A surface that mixes acidic side chains, hydrophobic groups and exposed backbone poses a chemical problem: a binder must cover the nonpolar parts while repaying each polar group for the water it loses. The target here, an antibiotic biosynthesis monooxygenase, presents such a surface across helices and neighboring loops.

Target sequence: MIDRIWHGWTTRENADEYERLLREEILPSFADADNDGYRGARILRREADADEVEFVTILRFDSVESVKRFAGEEYRDAHVPDAAREVLKRYDDRARHYEVREEREY

The binder is a nanobody, numbered sequentially along its chain, with this starting sequence: QLQLVESGGGLVQAGGSMRLSCAASGTISAFTMGWHRQAPGKQRELVAKIFADHAEYDDSVKGRFTISRDNTKNTVYLQMNSLKVEDTAVYYCAAWNVSRPEPDYWGQGTQVTVSS

Modelled complex:
């Protein structure tokens, strides 16, 4: 299992629209596209300093090969849709990939 | 595999209008859909793309072209108004996952010729 983690920041004014875009448009498109080995997503939101709201998307995949099917061969690069660029203040150019060693639910 | 078939091209006089259609073999709602064009001797270039209700246009066609989609018919349209001779090209329908920087699927293209 691989977690693909990516960070973006909005202004406070744009935060609710970016969250809506993620929840209602972007994440559903990932699930509806034929992305073999894509297993799930989590959206995290945190109020930050200086008129910023931080968003973290955590996407789960079976393997690096599943990440490559999703993101292409240069899979560490992030492709940001124009709709997201219009509401994001700043964002990471790259996503980080972590091997999941353990997961627990209580 | 998604298959894309363009139609609606042809000959039109400058200042005229034309509507291109792209029929998809499957559901398009999860994809970014777009139109590219290739003029003789030039590289293929993006003209317009749409993801959900968010459209983007090349500067050369803003205000003249409109991309739209009908997800119930799995069809994408390009309405081209105020056509110019420099709009002459083969127009290609394209589709890609929103996470990808380049299209994964292409149509065969339809010729648009604008005469003065």
């Amino acid at each position: 299992m691989i977690d693909r983690i990516w960070h973006g920041w909005t202004t406070r004014e744009n935060a609710d629209e970016y969250e809506r875009l993620l929840r209602e448009e972007i994440l559903p498109s990932f699930a509806d596209a034929d992305n073999d080995g894509y297993r799930g997503a989590r959206i995290l939101r945190r109020e930050a300093d200086a008129d910023e709201v931080e968003f973290v998307t955590i996407l789960r995949f079976d393997s690096v090969e599943s990440v490559k099917r999703f993101a292409g061969e240069e899979y560490r690069d992030a492709h940001v849709p124009d709709a997201a660029r219009e509401v994001l203040k700043r964002y990471d150019d790259r996503a980080r990939h972590y091997e999941v060693r353990e997961e627990r639910e209580y | 595999q998604l298959q894309l078939v363009e139609s609606g091209g042809g000959l039109v006089q400058a200042g005229g209008s034309m509507r291109l259609s792209c029929a998809a073999s499957g559901t398009i709602s999860a994809f970014t859909m777009g139109w590219h064009r290739q003029a003789p001797g030039k590289q293929r270039e993006l003209v317009a793309k749409i993801f959900a209700d968010h459209a983007e246009y090349d500067d050369s066609v803003k205000g003249r072209f409109t991309i739209s989609r009908d997800n119930t018919k799995n069809t994408v349209y390009l309405q081209m108004n105020s056509l110019k001779v420099e709009d002459t090209a083969v127009y290609y329908c394209a589709a890609w996952n929103v996470s990808r920087p380049e299209p994964d699927y292409w149509g065969q293209g339809t010729q648009v010729t604008v005469s003065s």

All structures are computed, and every effect comes from comparing predicted interfaces rather than from measurement. Each variant is made from, and judged against, the best design so far, called the parent.

S99E, in the binder's CDR3 loop, probably impairs binding severely. Ser99 lies against the target's Phe30 and Phe70 and hydrogen-bonds to the Phe70 backbone. The glutamate variant has no reliable modeled placement, plausibly because a longer, charged side chain is costly to bury beside two aromatic rings.

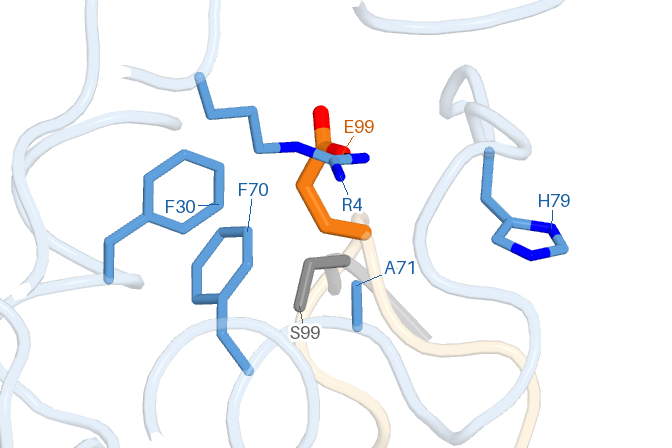
S99E, with the old side chain in gray, the new one in orange, and target residues including Phe30 and Phe70 in blue. Each close-up shows one of several predicted models, with close polar atoms joined by dashes; the description keeps to bonds found in a majority of the models.

With F51N, in CDR2, the predicted association seems to deteriorate sharply. The parent's Phe51 rests on a target helix at Glu25, Ile26 and Ser29. Asparagine yields no trustworthy complex, and may be too small and polar to replace the ring.

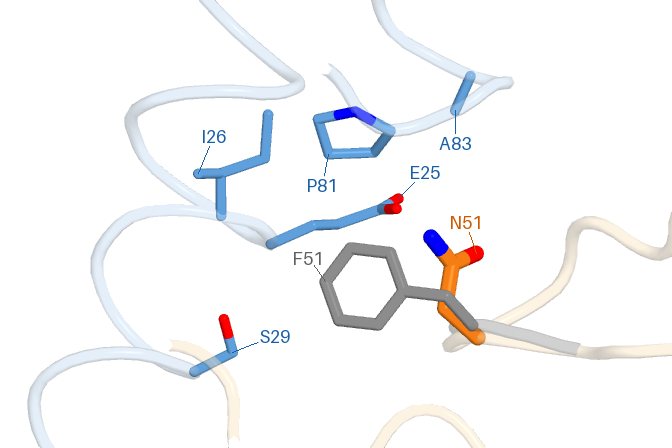
F51N laid onto the parent's pose, near target Glu25, Ile26 and Ser29.

Against the target, the S99G form is predicted to perform far worse than the parent. Its placement is uncertain, so its contacts cannot be read. Glycine removes the side chain that meets target Phe30 and Phe70, and may also loosen the loop.

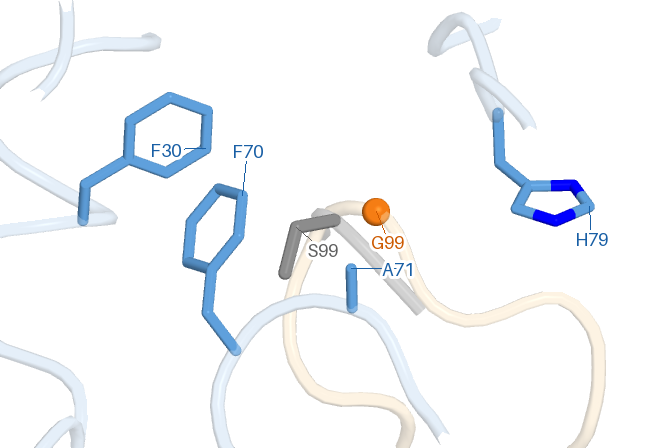
S99G beside target Phe30, Phe70, Ala71 and His79.

Following E56R, in CDR2, predicted binding is enhanced. The binder's Glu56 holds a negative charge close to the target's Asp82. Arginine still lies against that residue but turns a likely repulsion into a salt bridge, which apparently outweighs the loss of packing between binder Arg100 and target Phe70. This variant becomes the parent.

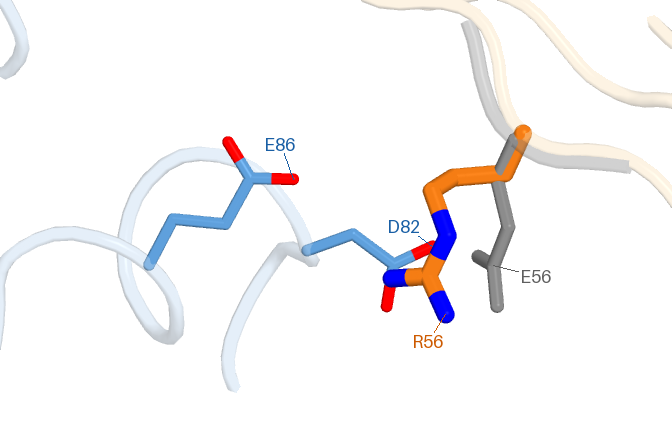
E56R with target Asp82 and Glu86.

When F51L is modeled, the complex is strongly destabilized. No dependable arrangement replaces the ring's contacts with target Glu25, Ile26 and Ser29. Since leucine is also hydrophobic, the result suggests that shape matters here: a branched side chain cannot offer the same flat face.

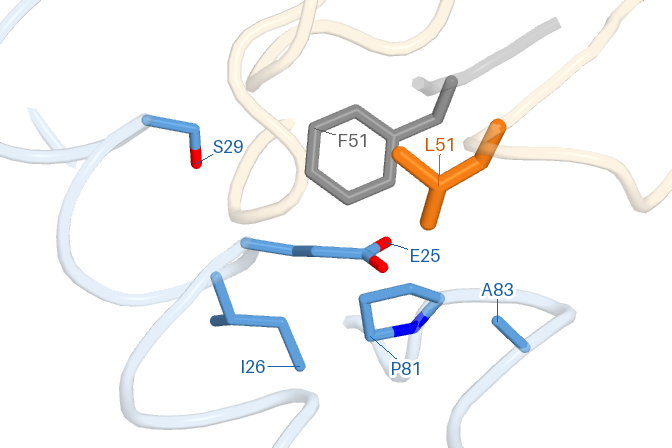
F51L near target Glu25, Ile26 and Ser29.

S99F probably weakens binding a great deal. Phenylalanine keeps contact with target Phe30 and Phe70 and reaches Ile26 and Pro81, but gives up the hydrogen bond to the Phe70 backbone. Hydrogen bonds also vanish between the binder's Ala30 backbone and target Ser29, binder Asn97 and target Asn35, and binder Tyr105 and target Asp34. The added bulk appears to disturb the wider interface.

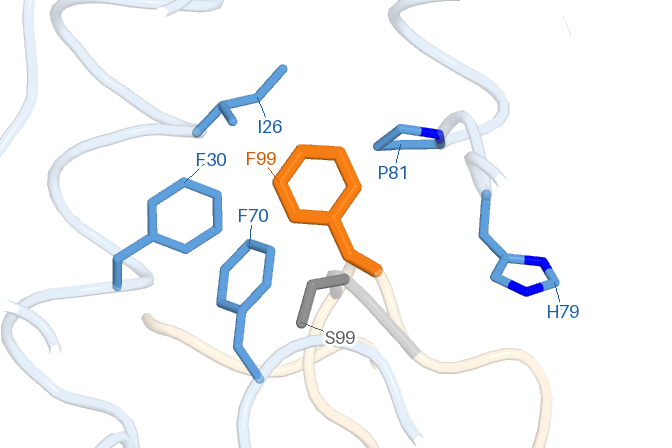
S99F among target Ile26, Phe30, Phe70 and Pro81.

With F51H, the modeled association seems to hold. Histidine trades phenylalanine's packing for a hydrogen bond to target Ser29, while the binder's Ala30 backbone loses its own bond to that serine. A flat, polar ring may be a roughly even exchange, and the parent keeps Phe51.

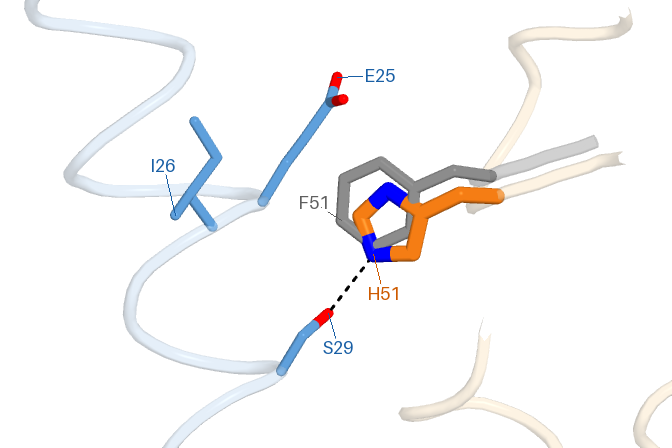
F51H beside target Glu25, Ile26 and Ser29.

The S99T form is expected to bind less well than the parent. Threonine preserves serine's contacts with target Phe30 and Phe70, including the backbone hydrogen bond. However, binder Ala30 now touches target Ser29 without bonding to it, and binder Tyr105 loses its bond to target Asp34. A single extra methyl group may be enough to shift how the nanobody sits.

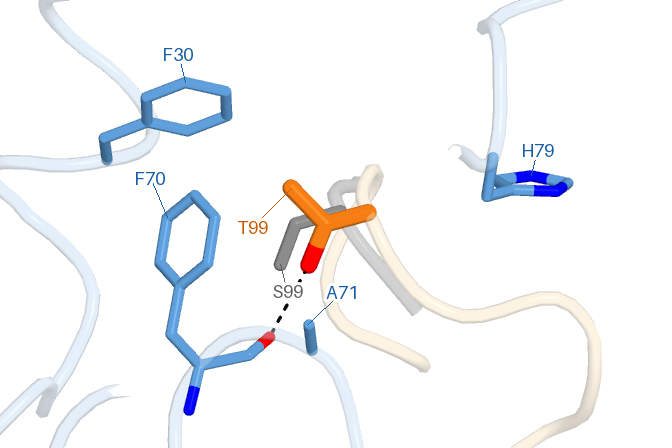
S99T with target Phe30, Phe70, Ala71 and His79.

Following S99Y, computed binding is greatly reduced. Tyrosine touches target Phe30 and Phe70, but its distant hydroxyl does not reproduce serine's bond to the backbone. Although binder Ala30 gains packing against target Ser29, the hydrogen bonds from binder Ala30, Asn97 and Tyr105 are lost, as with phenylalanine. Crowding is again a likely cause.

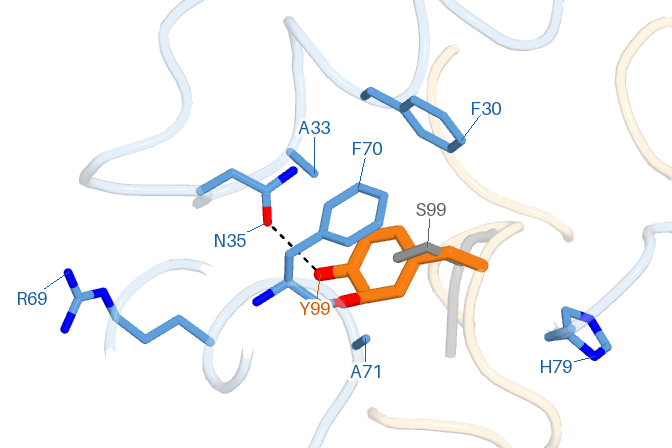
S99Y amid target Phe30, Asn35, Arg69 and Phe70.

When F51Y is modeled, the complex is destabilized. Tyrosine hydrogen-bonds to target Ser29 and the backbone of Glu25 and Ile26, but retains packing only against Glu25. Elsewhere, binder Ala30 exchanges its bond to target Ser29 for packing, and binder Arg100 regains contact with target Phe70. The new hydrogen bonds may not repay the cost of stripping water from the hydroxyl.

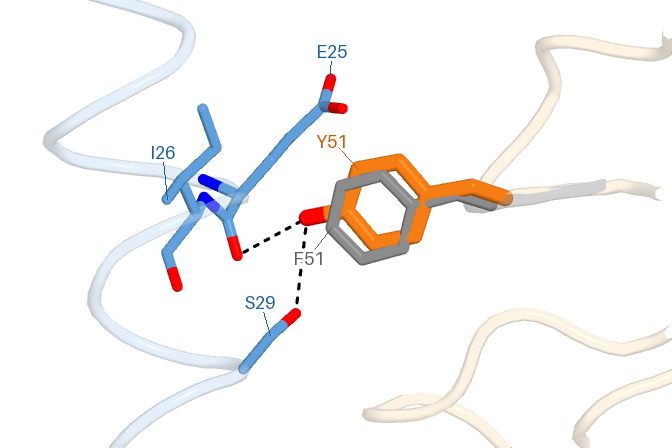
F51Y next to target Glu25, Ile26 and Ser29.

N97S, in CDR3, probably impairs binding severely. The parent's Asn97 hydrogen-bonds to Asn35 in a target loop. Serine may be too short to span that gap, although the variant's position is too uncertain to confirm this.

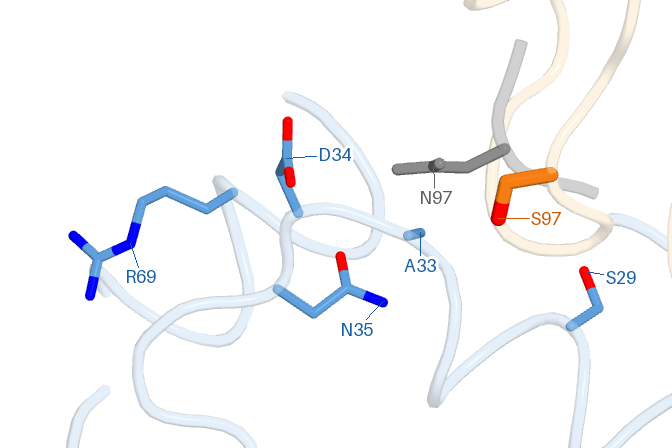
N97S near target Ala33, Asp34, Asn35 and Arg69.

With R56Y, the predicted association seems unchanged. The salt bridge to target Asp82 goes, but tyrosine lies against Asp82 and Glu86 and hydrogen-bonds to Glu86 and the Ala83 backbone. A neutral donor thus appears able to serve this acidic patch about as well as a positive charge. Arg56 stays in the parent.

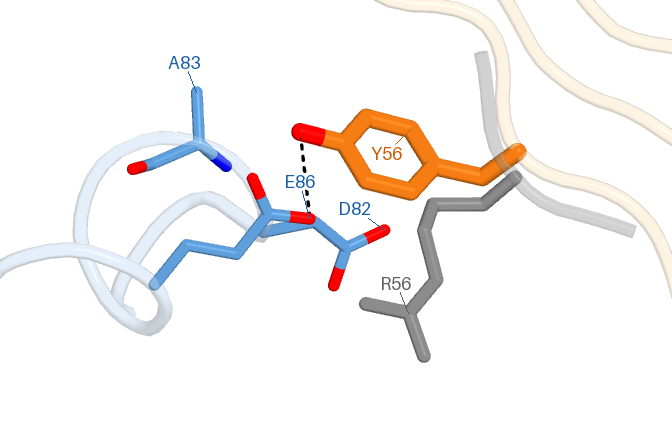
R56Y with target Asp82, Ala83 and Glu86.

Against the target, the N97F form is predicted to perform worse than the parent. The ring touches target Ala33 but cannot hydrogen-bond to Asn35. Binder Ala30 and Tyr105 lose their hydrogen bonds too, and binder Ser99 parts from target Phe30. New bonds from the binder's own Ser29 to target Asp32, and from binder Arg100 to the target's Phe70 backbone, apparently fail to compensate.

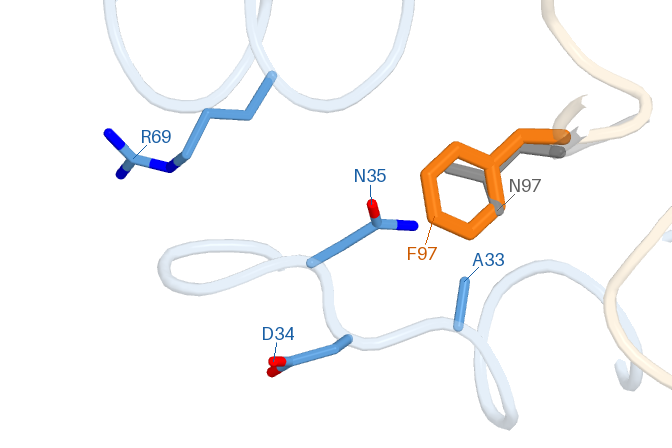
N97F beside target Ala33, Asp34, Asn35 and Arg69.

Following V98S, modeled binding is reduced. Val98, in CDR3, nestles against target Phe30 and Pro81. Serine gives up these contacts and hydrogen-bonds to target Ser29, which loses its bond to binder Ala30. The likely net effect is less hydrophobic burial with no polar gain.

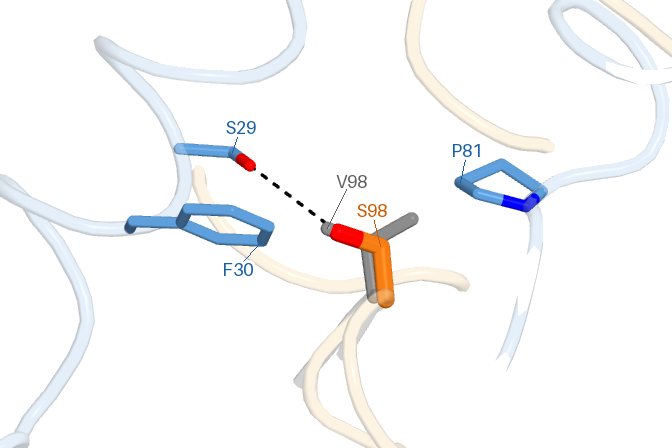
V98S among target Ser29, Phe30 and Pro81.

When F51R is modeled, the complex is greatly destabilized. Target Glu25 might look like a partner for arginine, but no credible binding arrangement emerges. A flexible, charged chain is presumably a poor substitute for a ring that also covers target Ile26 and Ser29.

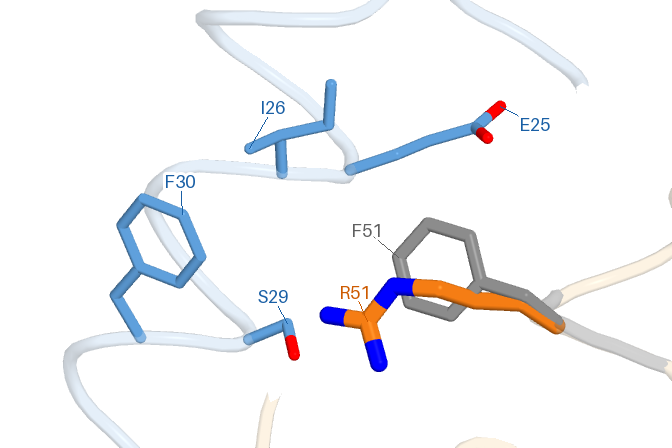
F51R laid onto the parent's pose, with target Glu25, Ile26, Ser29 and Phe30.

R100G, in CDR3, probably causes a large loss of binding. Arg100 hydrogen-bonds to the backbone of target Arg69, and its own backbone bonds to target His79. The glycine variant cannot be placed reliably, perhaps because it both removes a side-chain anchor and makes the loop more flexible.

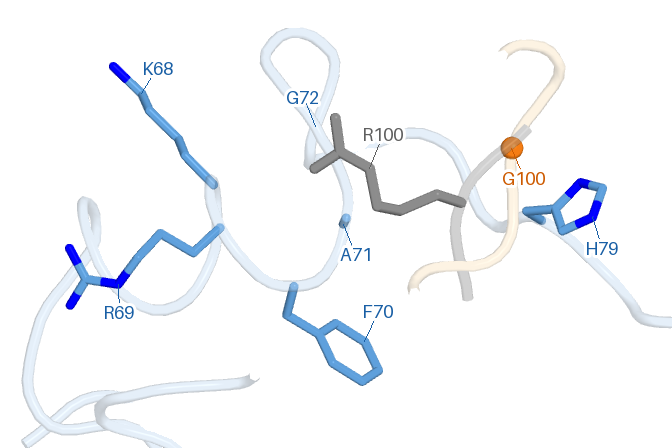
R100G laid onto the parent's pose, near target Arg69, Phe70 and His79.

With R100D, the computed association seems to deteriorate drastically. Again there is no dependable complex to inspect. Backbone carbonyls, such as that of target Arg69, need hydrogen-bond donors, and the short, negative aspartate side chain offers none, which may explain the result.

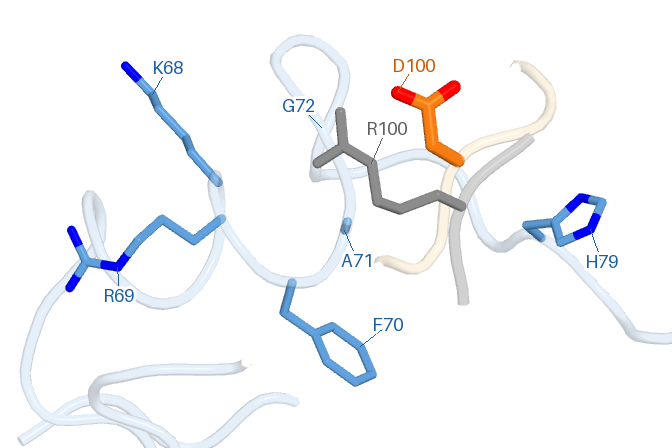
R100D laid onto the parent's pose, near target Lys68, Arg69 and His79.

The A30P form, altered in CDR1, is expected to bind better than the parent. Proline keeps alanine's backbone hydrogen bond to target Ser29 and its contacts with Asp32 and Ala33, while adding packing against that serine. The neighboring binder Phe31 now meets target Ala33. Proline's ring restricts the backbone and may hold the loop in a suitable shape. The mutation is carried forward alongside E56R.

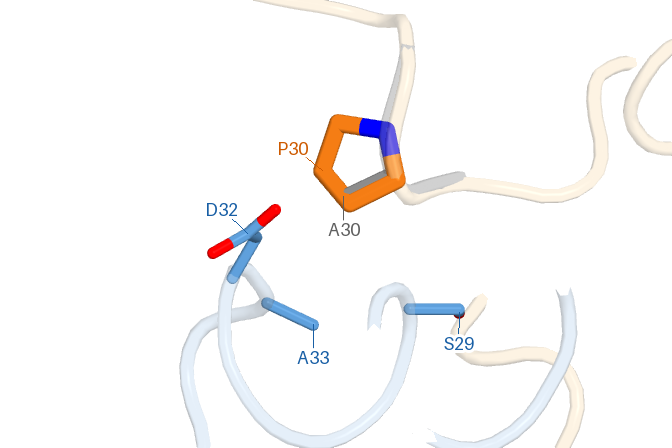
A30P with target Ser29, Asp32 and Ala33.

Following N97K, predicted binding is enhanced. Where asparagine bonds only to target Asn35, lysine keeps that link, lies along Ala33 and Asn35, and hydrogen-bonds to the backbone of Asp34 and Arg69. Its length seems to let it join two separate stretches of the target, and the mutation is kept.

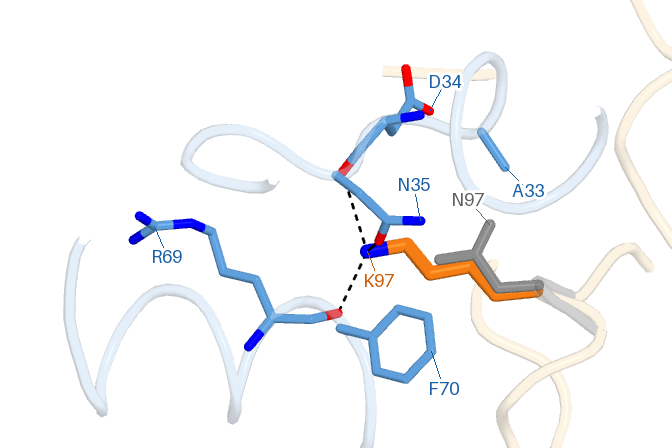
N97K among target Ala33, Asp34, Asn35 and Arg69.

The best design overall is A30P/E56R/N97K, which has a confidently modeled interface and is predicted to bind far better than the starting nanobody. Its sequence is: QLQLVESGGGLVQAGGSMRLSCAASGTISPFTMGWHRQAPGKQRELVAKIFADHARYDDSVKGRFTISRDNTKNTVYLQMNSLKVEDTAVYYCAAWKVSRPEPDYWGQGTQVTVSS

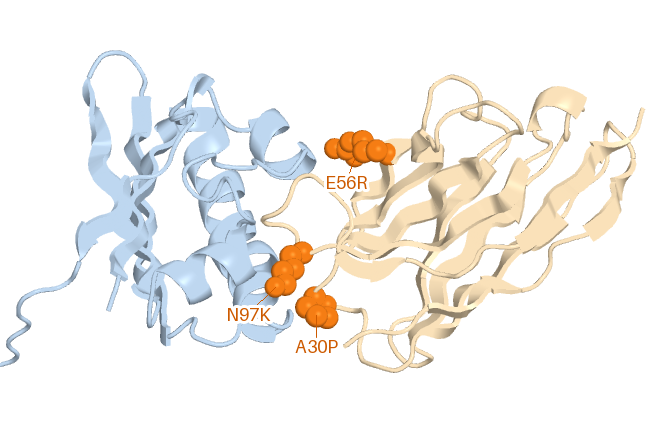
The whole final complex, with the target in pale blue, the binder in pale orange and the A30P/E56R/N97K side chains as orange spheres.

The predictions favor a binder whose CDR3 fits closely around the target's Phe30 and Phe70. Binder position 98 prefers hydrophobic valine to serine, while position 99 calls for serine's small size and hydroxyl, since even threonine fares worse. On either side, long, positive hydrogen-bond donors do best: Lys97 reaches target Asn35 and nearby backbone, and Arg100, in the final model, bonds to the backbone of target Lys68, Arg69 and Phe70.

Outside CDR3, the models favor proline at binder position 30 and a compact, flat ring at 51, either phenylalanine or histidine. Position 56 suits arginine or tyrosine, both able to complement the target's acids. In the final complex, Arg56 rests against target Asp82 and forms its salt bridge with Glu86, while binder Lys49 pairs with Asp82.

The predictions argue against acidic side chains at binder positions 56, 99 and 100, glycine at 99 or 100, added bulk at 99, serine or phenylalanine at 97, and tyrosine or nonaromatic residues at 51. Extra local contacts do not ensure a better predicted complex, so each should be weighed against the packing and hydrogen bonds it displaces.